Mutating a minibinder against a Rhodobacterales acyl-CoA thioesterase

The target, an acyl-CoA thioesterase from Rhodobacterales: MPVPLPRFDTLSPGALAIAKVPGDWPFGIADAVRFNELDVLNHANNAAYVSWLENVRIAYFMDYGITDYVSEDRPTIVMRNLEIDFREPLHLAERYVVTARSVEYGRSSWRMENAIFRDGAVAATATCILVTTTPDGRAAAPLRPGIIEAITTRDGARPRG

The starting binder: MKKIYIVKIEDDADSDSGIITFYVNGEKKERTKEEFEEFMAKLKEEHYSNEDVVVKLIINFIR

Co-folded model of the target and the binder:
């Protein structure tokens, strides 16, 4: 039987330290820049950054037990806002780490911080606002206690205000 | 003196025009997706070559 491949190359805090990622990030994933992710100047394009930030969110939600994306009783989570600060370019086949940390929450939303590292140097930073909604996506819904517990326990997220 | 570029998009998931509407420091612009990526590549290159330039992208998702 072949060994199953992991869905993501996920990194715990200890693994992040081995990968030379500075700071106290609780979670990350590693990957490499692909050919179709390059812009006309041979740097990672804008859409690539958005995709990498989505990938770390998906891995994060699965690892934190926030959603498995398949259960009928799963929360519906949408992103309302994404902000990216560009620092250093990334080039073809360069390995990067994308990190995630939830930092604050309110009734139906919470804020996540992200960073993208190349060999320990910051290539970009980001923040986003995540909202839980009713299943049809039409209205905000209170954060489930399980979400609040996960982000406070593992990430130290604090209530807004 | 730093030069700051705030590029802001209102991303409407229901739009299929092929045109991205965005704002650069409040000035409205409209470009195709390909033109937008080229614009952003050149803007980021200015930042990569000059530490006094800052580029920030903001995307608001509309439903």
């Amino acid at each position: 039987m072949p060994v199953p491949l992991p869905r993501f190359d996920t990194l715990s805090p200890g693994a992040l330290a081995i990968a030379k990622v500075p700071g106290d990030w609780p979670f990350g994933i590693a990957d490499a820049v692909r050919f179709n992710e390059l812009d006309v100047l041979n740097h990672a394009n804008n859409a690539a950054y958005v995709s990498w930030l989505e990938n770390v969110r998906i891995a994060y939600f699965m690892d934190y037990g926030i959603t498995d994306y398949v259960s009928e009783d799963r929360p519906t989570i949408v992103m309302r806002n994404l902000e990216i600060d560009f620092r250093e370019p990334l080039h073809l086949a360069e390995r990067y780490v994308v990190t995630a940390r939830s930092v604050e929450y309110g009734r139906s939303s919470w804020r996540m911080e992200n960073a993208i590292f190349r060999d320990g140097a910051v290539a970009a930073t980001a923040t986003c606002i995540l909202v839980t909604t009713t299943p049809d996506g039409r209205a905000a819904a209170p954060l489930r206690p399980g979400i609040i517990e996960a982000i406070t326990t593992r990430d130290g997220a604090r209530p807004r205000g | 003196m730093k030069k700051i570029y705030i590029v802001k998009i209102e991303d409407d998931a229901d739009s299929d025009s092929g045109i991205i509407t965005f704002y650069v420091n409040g000035e409205k612009k409209e470009r195709t997706k390909e033109e937008f990526e080229e614009f952003m590549a050149k803007l980021k290159e200015e930042h990569y070559s000059n530490e006094d330039v800052v580029v920030k992208l903001i995307i608001n998702f509309i439903r």

The site had two parts. The target's strand from Met79 to Phe86 offered an edge, which the binder's fourth strand paired with through backbone hydrogen bonds. Beside it, the binder's helix lay across the target's Asp39–Asn45 loop, the helix beginning at Asn46, and the Arg87–Pro89 loop. The structures were all modeled, so every effect on binding should be read as a prediction.

Each mutant was made from, and compared with, the best design so far, called the template. Mutated residues always belong to the binder, and the partners they touch to the target.

The first mutant combined Glu38→Gln, Lys42→Arg and Leu57→Met. Glu38 and Lys42 had only grazed the target's Val40 and Leu41, respectively, while Leu57 had paired with the backbone of Ile84 and rested against Ile84 and Phe86. The predicted effect was neutral, and the template stayed. Met57 kept those contacts and reached Asn46, and the other two positions remained peripheral. One flexible hydrophobic side chain apparently stood in for another.

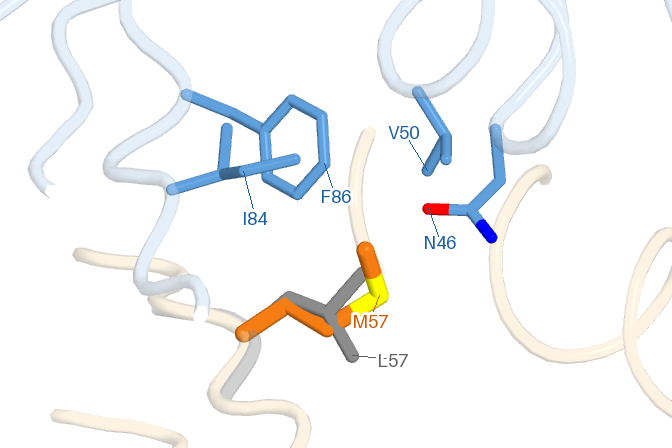
Leu57→Met beside the target's Asn46, Ile84 and Phe86, with the old side chain gray, the new one orange and target residues blue. Throughout, dashed lines are the polar contacts of just the one model drawn; the text follows the consensus of the predictions, so the two can differ.

Next came Ile58→Val and Asn60→Phe, on the strand. Ile58 had lain against Glu83, and Asn60 had hydrogen-bonded to Asn81. The prediction was essentially unchanged, so neither was kept. Val58 still met Glu83, and Phe60 leaned on Asn81, perhaps making up in packing for the lost hydrogen bond.

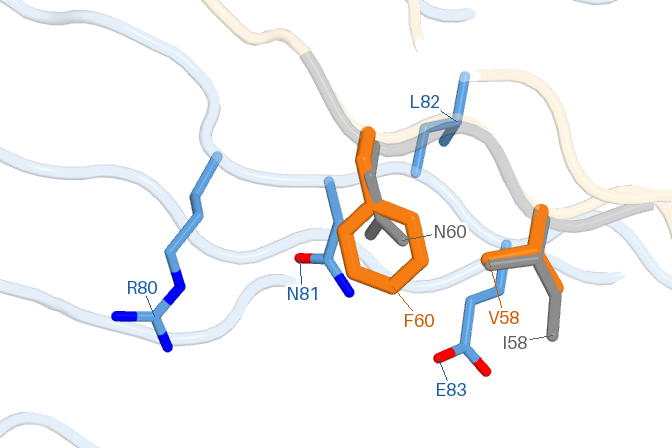
Ile58→Val and Asn60→Phe with the target's Asn81 and Glu83.

Glu38→Gln and Leu57→Met were then tried without the mutation at 42, again replacing a slight touch on Val40 and the packing against Ile84 and Phe86. The predicted effect was once more neutral, and the template stood. Gln38 made no lasting contact, while Met57 held the backbone bond and lay against Asn46 and Phe86. Lys42→Arg had evidently mattered little.

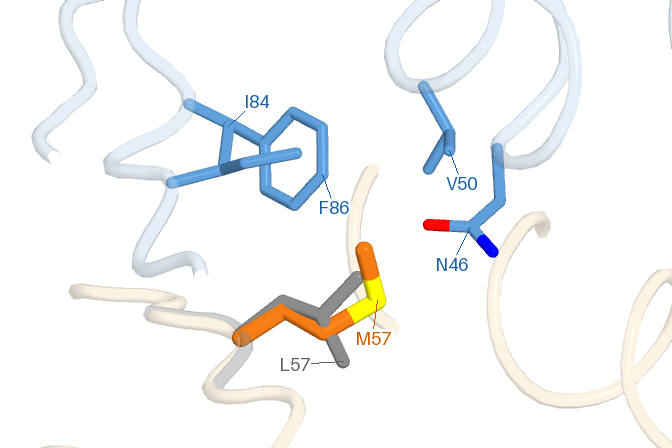
Leu57→Met among the target's Asn46, Val50, Ile84 and Phe86.

Met40→Glu was paired with Phe61→Leu. Met40 had brushed Phe86, and Phe61 had covered Met79, Arg80 and Asn81 while bonding to the backbone of Arg80. The predicted effect was strongly negative. The binder could no longer be placed reliably, so there were no new contacts to read. A charge near Phe86, the loss of the ring at the strand's end, or both could have been responsible.

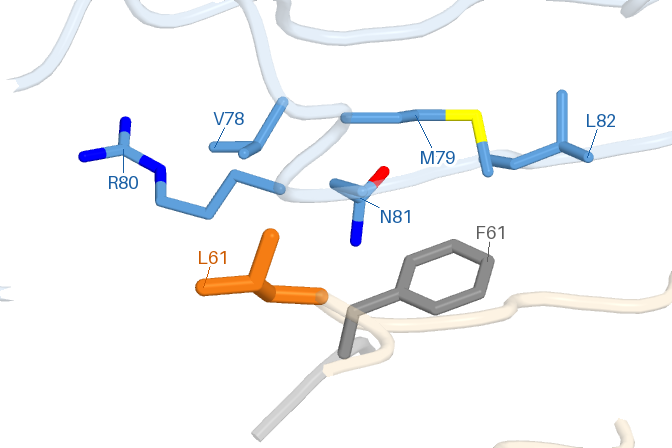
Phe61→Leu near the target's Met79, Arg80 and Asn81.

Another mutant carried His47→Phe and Leu57→Glu. His47 had hydrogen-bonded to the backbone of Phe86 and Arg87, and Leu57 had sat against Ile84 and Phe86. Here the predicted effect was negative. Phe47 lay against Phe86 and Arg87 without those bonds. Glu57 hydrogen-bonded to Asn46, but the binder's Glu37 lost its hold on the target's Asn46 and Ala47. A second carboxylate in this partly hydrophobic spot may have displaced the first.

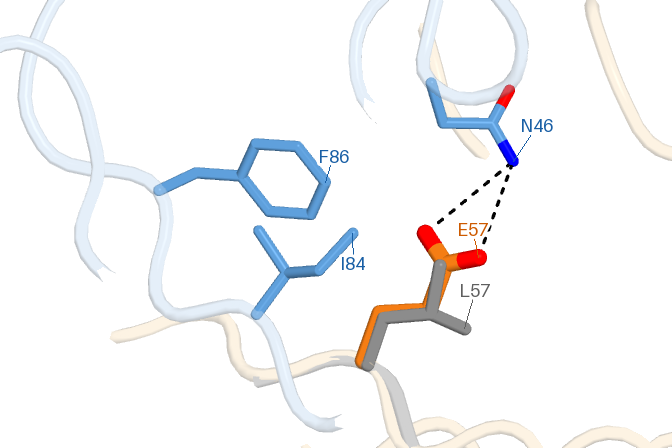
Leu57→Glu with the target's Asn46, Ile84 and Phe86.

Glu45→Gln and Ile59→Thr altered residues that had rested on Leu41 and Leu82, respectively, with Ile59 also pairing with the Leu82 backbone. This pair had a strongly negative predicted effect. Both new residues kept those contacts, but the binder's Lys56 lost its salt bridge to Glu83, and its Phe61 left Asn81. A smaller, polar threonine probably suited Leu82 poorly, though its part could not be separated from that of Gln45.

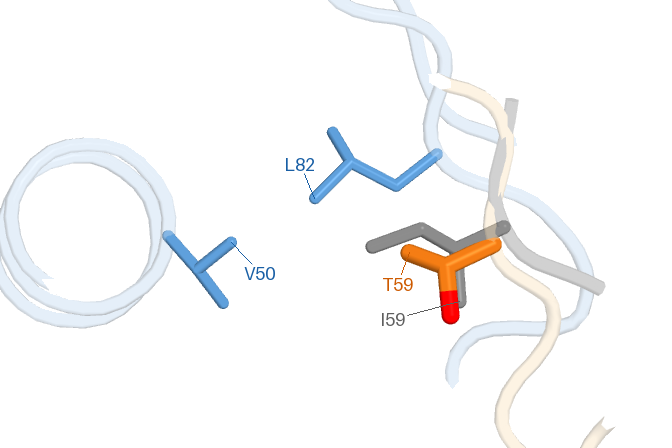
Ile59→Thr beside the target's Val50 and Leu82.

Val55→Met and Phe61→Tyr changed both ends of the paired strand. Val55 had met Phe86 through backbone and side chain, and Phe61 had spanned Met79 to Asn81. The predicted effect was positive, and this mutant became the template. Tyr61 stayed on Met79 and Arg80 and kept its backbone bond. Met55 touched Phe86 but lost the backbone bond there, while the binder's His47 and Tyr48 both came to lie against that ring. Closer packing around Phe86 may have helped, but neither mutation could be credited alone.

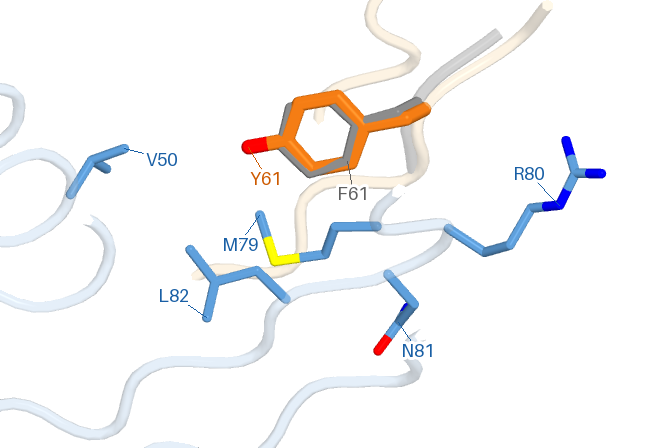
Phe61→Tyr with the target's Met79, Arg80, Asn81 and Leu82.

On the helix, Ala41→His was combined with Tyr48→Met. Ala41 had sat against Asp39, and Tyr48 had spread over His43 and the stretch from Phe86 to Pro89. The predicted effect was strongly negative, and no dependable bound arrangement emerged. Histidine may have been too bulky for the alanine's place, and methionine probably could not replace a broad ring between two target loops.

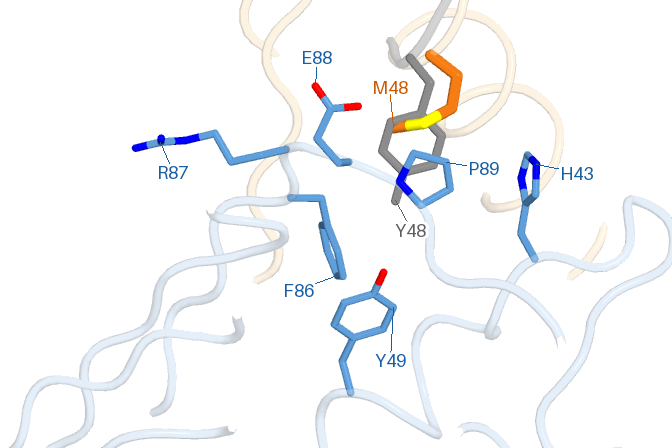
Tyr48→Met near the target's His43, Phe86, Arg87, Glu88 and Pro89.

The following mutant brought together Phe36→Tyr, His47→Leu and the reversion Met55→Val. Phe36 had just reached Asn46, His47 had lain against Phe86 and bonded to its backbone, and Met55 had touched the same residue. With a positive predicted effect, it became the template, carrying Tyr61 along. Tyr36 now hydrogen-bonded to Asn46, as did the binder's Lys44. Leu47 rested on Phe86, and Val55 restored the backbone bond. Polar partners for the amide and a hydrophobic one for the ring would explain the gain, although the shares were unknown.

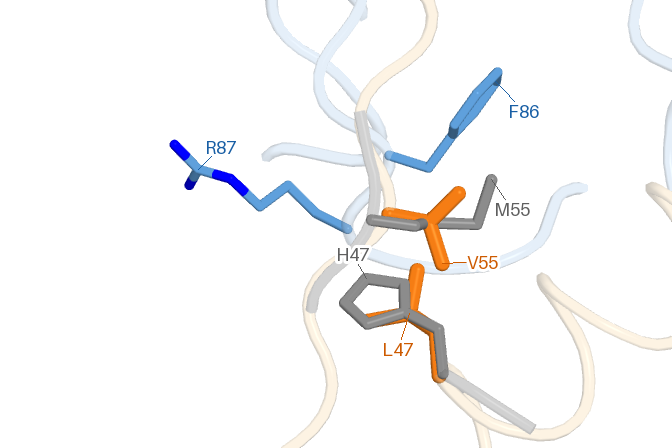
Met55→Val and His47→Leu beside the target's Phe86 and Arg87.

Ile9→Val and Arg63→Asn lay in the binder's first strand and at its C-terminus, where neither old residue had made steady contact with the target. The predicted effect was positive, and both passed into the template. The new residues made no steady contact either, so the interface did not explain the gain.

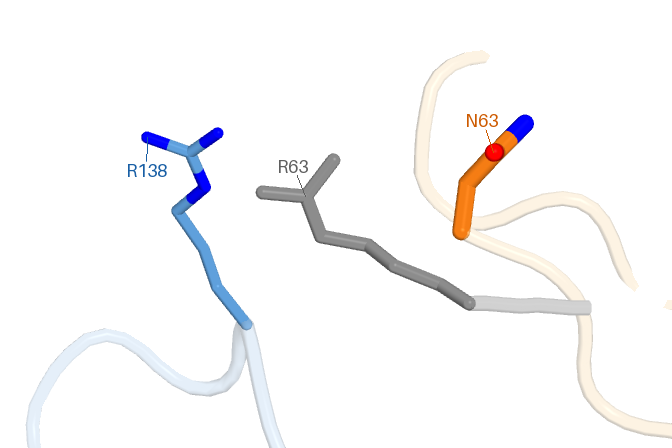
Arg63→Asn shown with the target's Arg138.

Glu38→Met and Asn60→Val replaced a marginal contact with Val40 and the hydrogen bond to Asn81. Together they had a negative predicted effect. Met38 settled against Val40, but Val60 scarcely reached Arg80 and Asn81, and the binder's Glu37 lost contacts with the target's Asn45 and Asn46. Unlike the earlier phenylalanine, valine may have been too short to compensate for the missing bond.

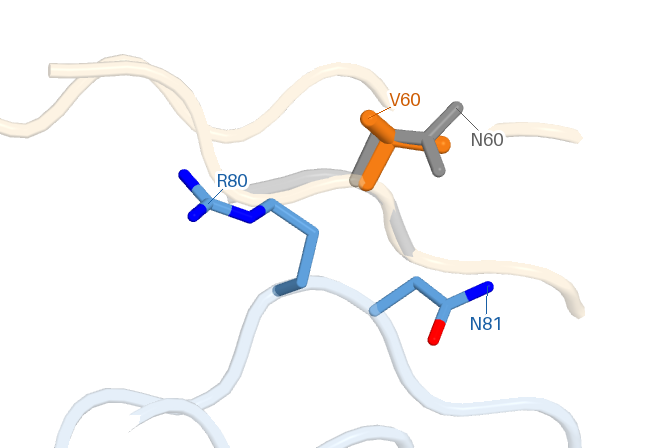
Asn60→Val with the target's Arg80 and Asn81.

Glu37→Leu and Glu38→Arg changed neighbors on the helix. Glu37 had lain against the target's Asn45 and Asn46 and hydrogen-bonded to the backbone of its Asn46 and Ala47, whereas Glu38 had only skimmed Val40. The predicted effect was negative. Leu37 and Arg38 made only glancing contacts, and the binder's Tyr36 lost its bond to Asn46. The first turn of a helix exposes backbone NH groups, which a carboxylate can cap and a leucine cannot, so position 37 was the likelier cause.

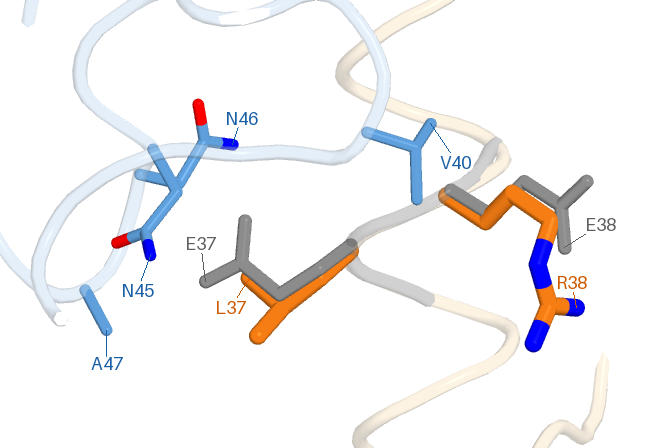
Glu37→Leu and Glu38→Arg near the target's Val40, Asn45, Asn46 and Ala47.

Lys44→Asn, Lys56→Met and Asn60→Met were made together. Lys44 had bonded to the target's Ala44 backbone and to Asn46 while lying along Phe86. Lys56 had touched Asp85 and formed a salt bridge with Glu83, and Asn60 had bonded to Asn81. The predicted effect was strongly negative. Asn44 kept only the bond to Asn46, Met56 merely grazed Ile84, and Met60 lay against Asn81. The binder's Tyr36 and Glu37 also lost bonds to Asn46. The lysines' reach and charge were probably both missed.

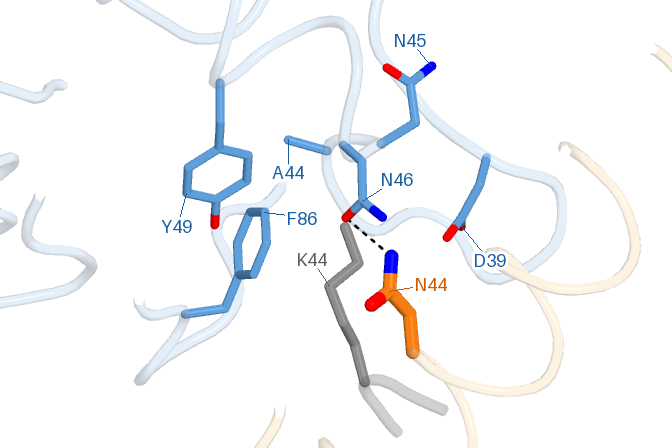
Lys44→Asn among the target's Ala44, Asn46 and Phe86.

Leu47→Val and Leu57→Phe changed two leucines that had flanked Phe86, with Leu57 also touching Asn46 and Ile84. For this mutant the predicted effect was strongly negative. Val47 hardly reached Phe86. Phe57 kept the old partners, and the binder's Lys56 gained a salt bridge to Asp85, but its Tyr36 and Glu37 lost bonds to Asn46. Too little bulk at 47 and too much at 57 may have shifted the helix.

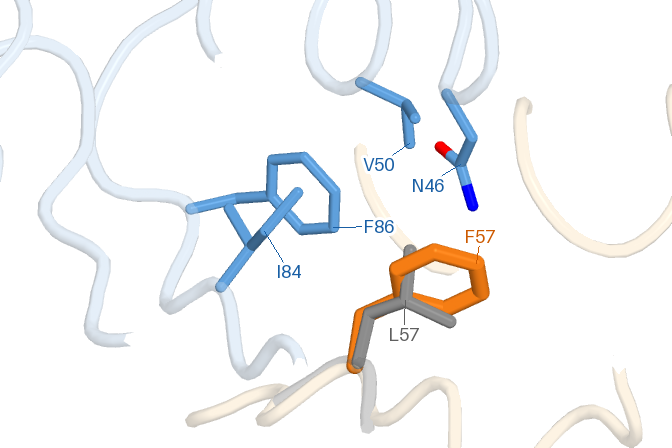
Leu57→Phe with the target's Asn46, Val50, Ile84 and Phe86.

Tyr48→Met returned, now with Glu38→Ile. Tyr48 had covered His43, Arg87, Glu88 and Pro89, while Glu38 had been at the fringe, near Val40. The predicted effect was again strongly negative. Met48 held only Pro89, Ile38 remained marginal, and the binder's Glu37 slipped from Asn46. Both mutants carrying Met48 had fared very poorly, which suggested that the ring mattered, though neither tested it alone.

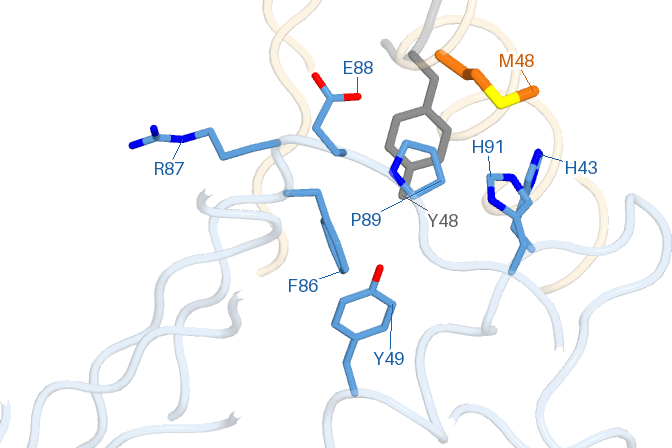
Tyr48→Met beside the target's His43, Arg87, Glu88 and Pro89.

Met40→Glu was also revisited, this time with Ile59→Val. In this template Met40 had rested against Asn46, and Ile59 against Leu82. The pair's predicted effect was strongly negative. Glu40 hydrogen-bonded to Asn46 while the binder's Tyr36 and Glu37 lost their bonds to it, suggesting the same competition as with Glu57. Val59 kept the backbone pairing but no longer packed against Leu82, presumably for want of one methyl group.

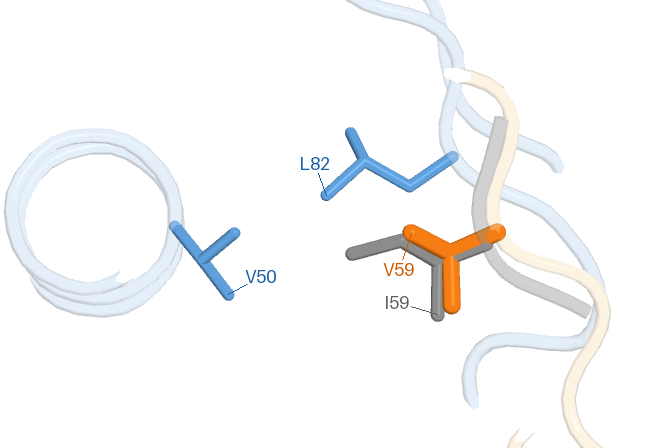
Ile59→Val with the target's Val50 and Leu82.

Ala41→Val and Leu57→Ile introduced β-branched side chains. Ala41 had nestled against the target's Asp39 and Leu41, and Leu57 against Asn46, Ile84 and Phe86. The predicted effect came out negative. Val41 kept its partners, but Ile57 no longer reached Asn46, and the binder's Tyr36 and Glu37 lost bonds there. Extra bulk under the helix or the altered shape at 57 could have disturbed the fit.

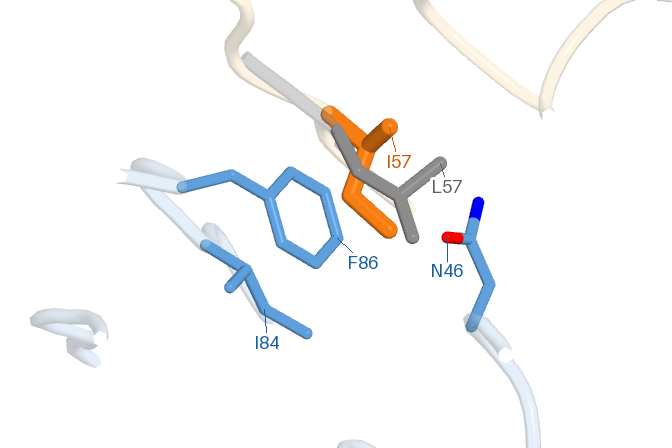
Leu57→Ile near the target's Asn46, Ile84 and Phe86.

Glu37→Lys, Lys44→Ala and Glu45→Arg changed the charges along the helix. Glu37 had capped the target's helix, Lys44 had linked the target's Ala44, Asn46 and Phe86, and Glu45 had touched Leu41 and hydrogen-bonded to His43. The predicted effect was strongly negative. Lys37 and Ala44 in the binder made no lasting contact, and Arg45 kept only Leu41. Losing so much of the polar network at once was the likely reason.

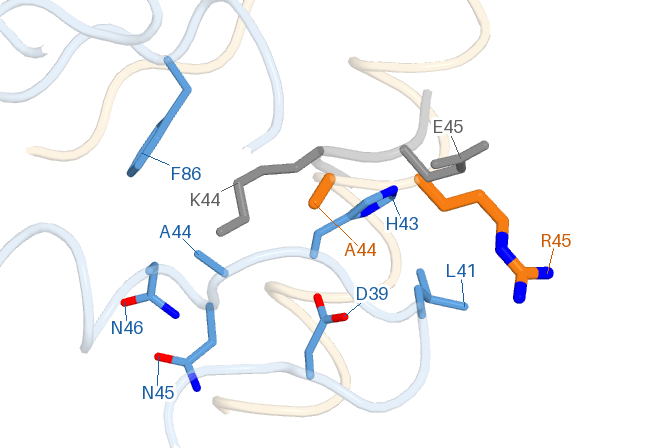
Lys44→Ala and Glu45→Arg with the target's Leu41, His43, Ala44, Asn46 and Phe86.

The best design was therefore the template carrying Ile9→Val, Phe36→Tyr, His47→Leu, Phe61→Tyr and Arg63→Asn. It was predicted to be far better than the start, and its interface was modeled with confidence.

Its sequence: MKKIYIVKVEDDADSDSGIITFYVNGEKKERTKEEYEEFMAKLKEELYSNEDVVVKLIINYIN

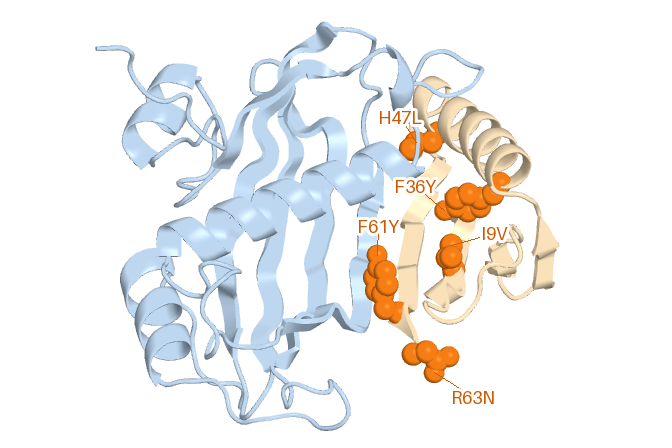
The final complex, with the target pale blue, the binder pale orange and the side chains that differ from the start as orange spheres.

The predictions favored a binder that paired with the target's strand edge and held a helix against Asn46. On the binder's strand, that meant Val55 and leucine or methionine at 57 around the target's Phe86, a full-sized Ile59 against Leu82, an aromatic ring at 61 over Met79 and Arg80, and Lys56 facing Glu83. On its helix, they favored Glu37 capping the target's backbone, Tyr36 and Lys44 bonding to Asn46, a small Ala41, Glu45 toward His43, Leu47 on Phe86 and the broad ring of Tyr48 between the loops. Binder positions 38, 42 and 58 tolerated conservative changes.

The predictions disfavored glutamate at binder positions 40 or 57, shorter side chains at 44, 47 or 59, more bulk at 41, and loss of the rings at 48 and 61. Because the mutations came in groups, these preferences remain inferences. The most frequent sign of a negative predicted effect was the binder's Glu37 losing its hold at the target's Asn46, even when new contacts formed elsewhere.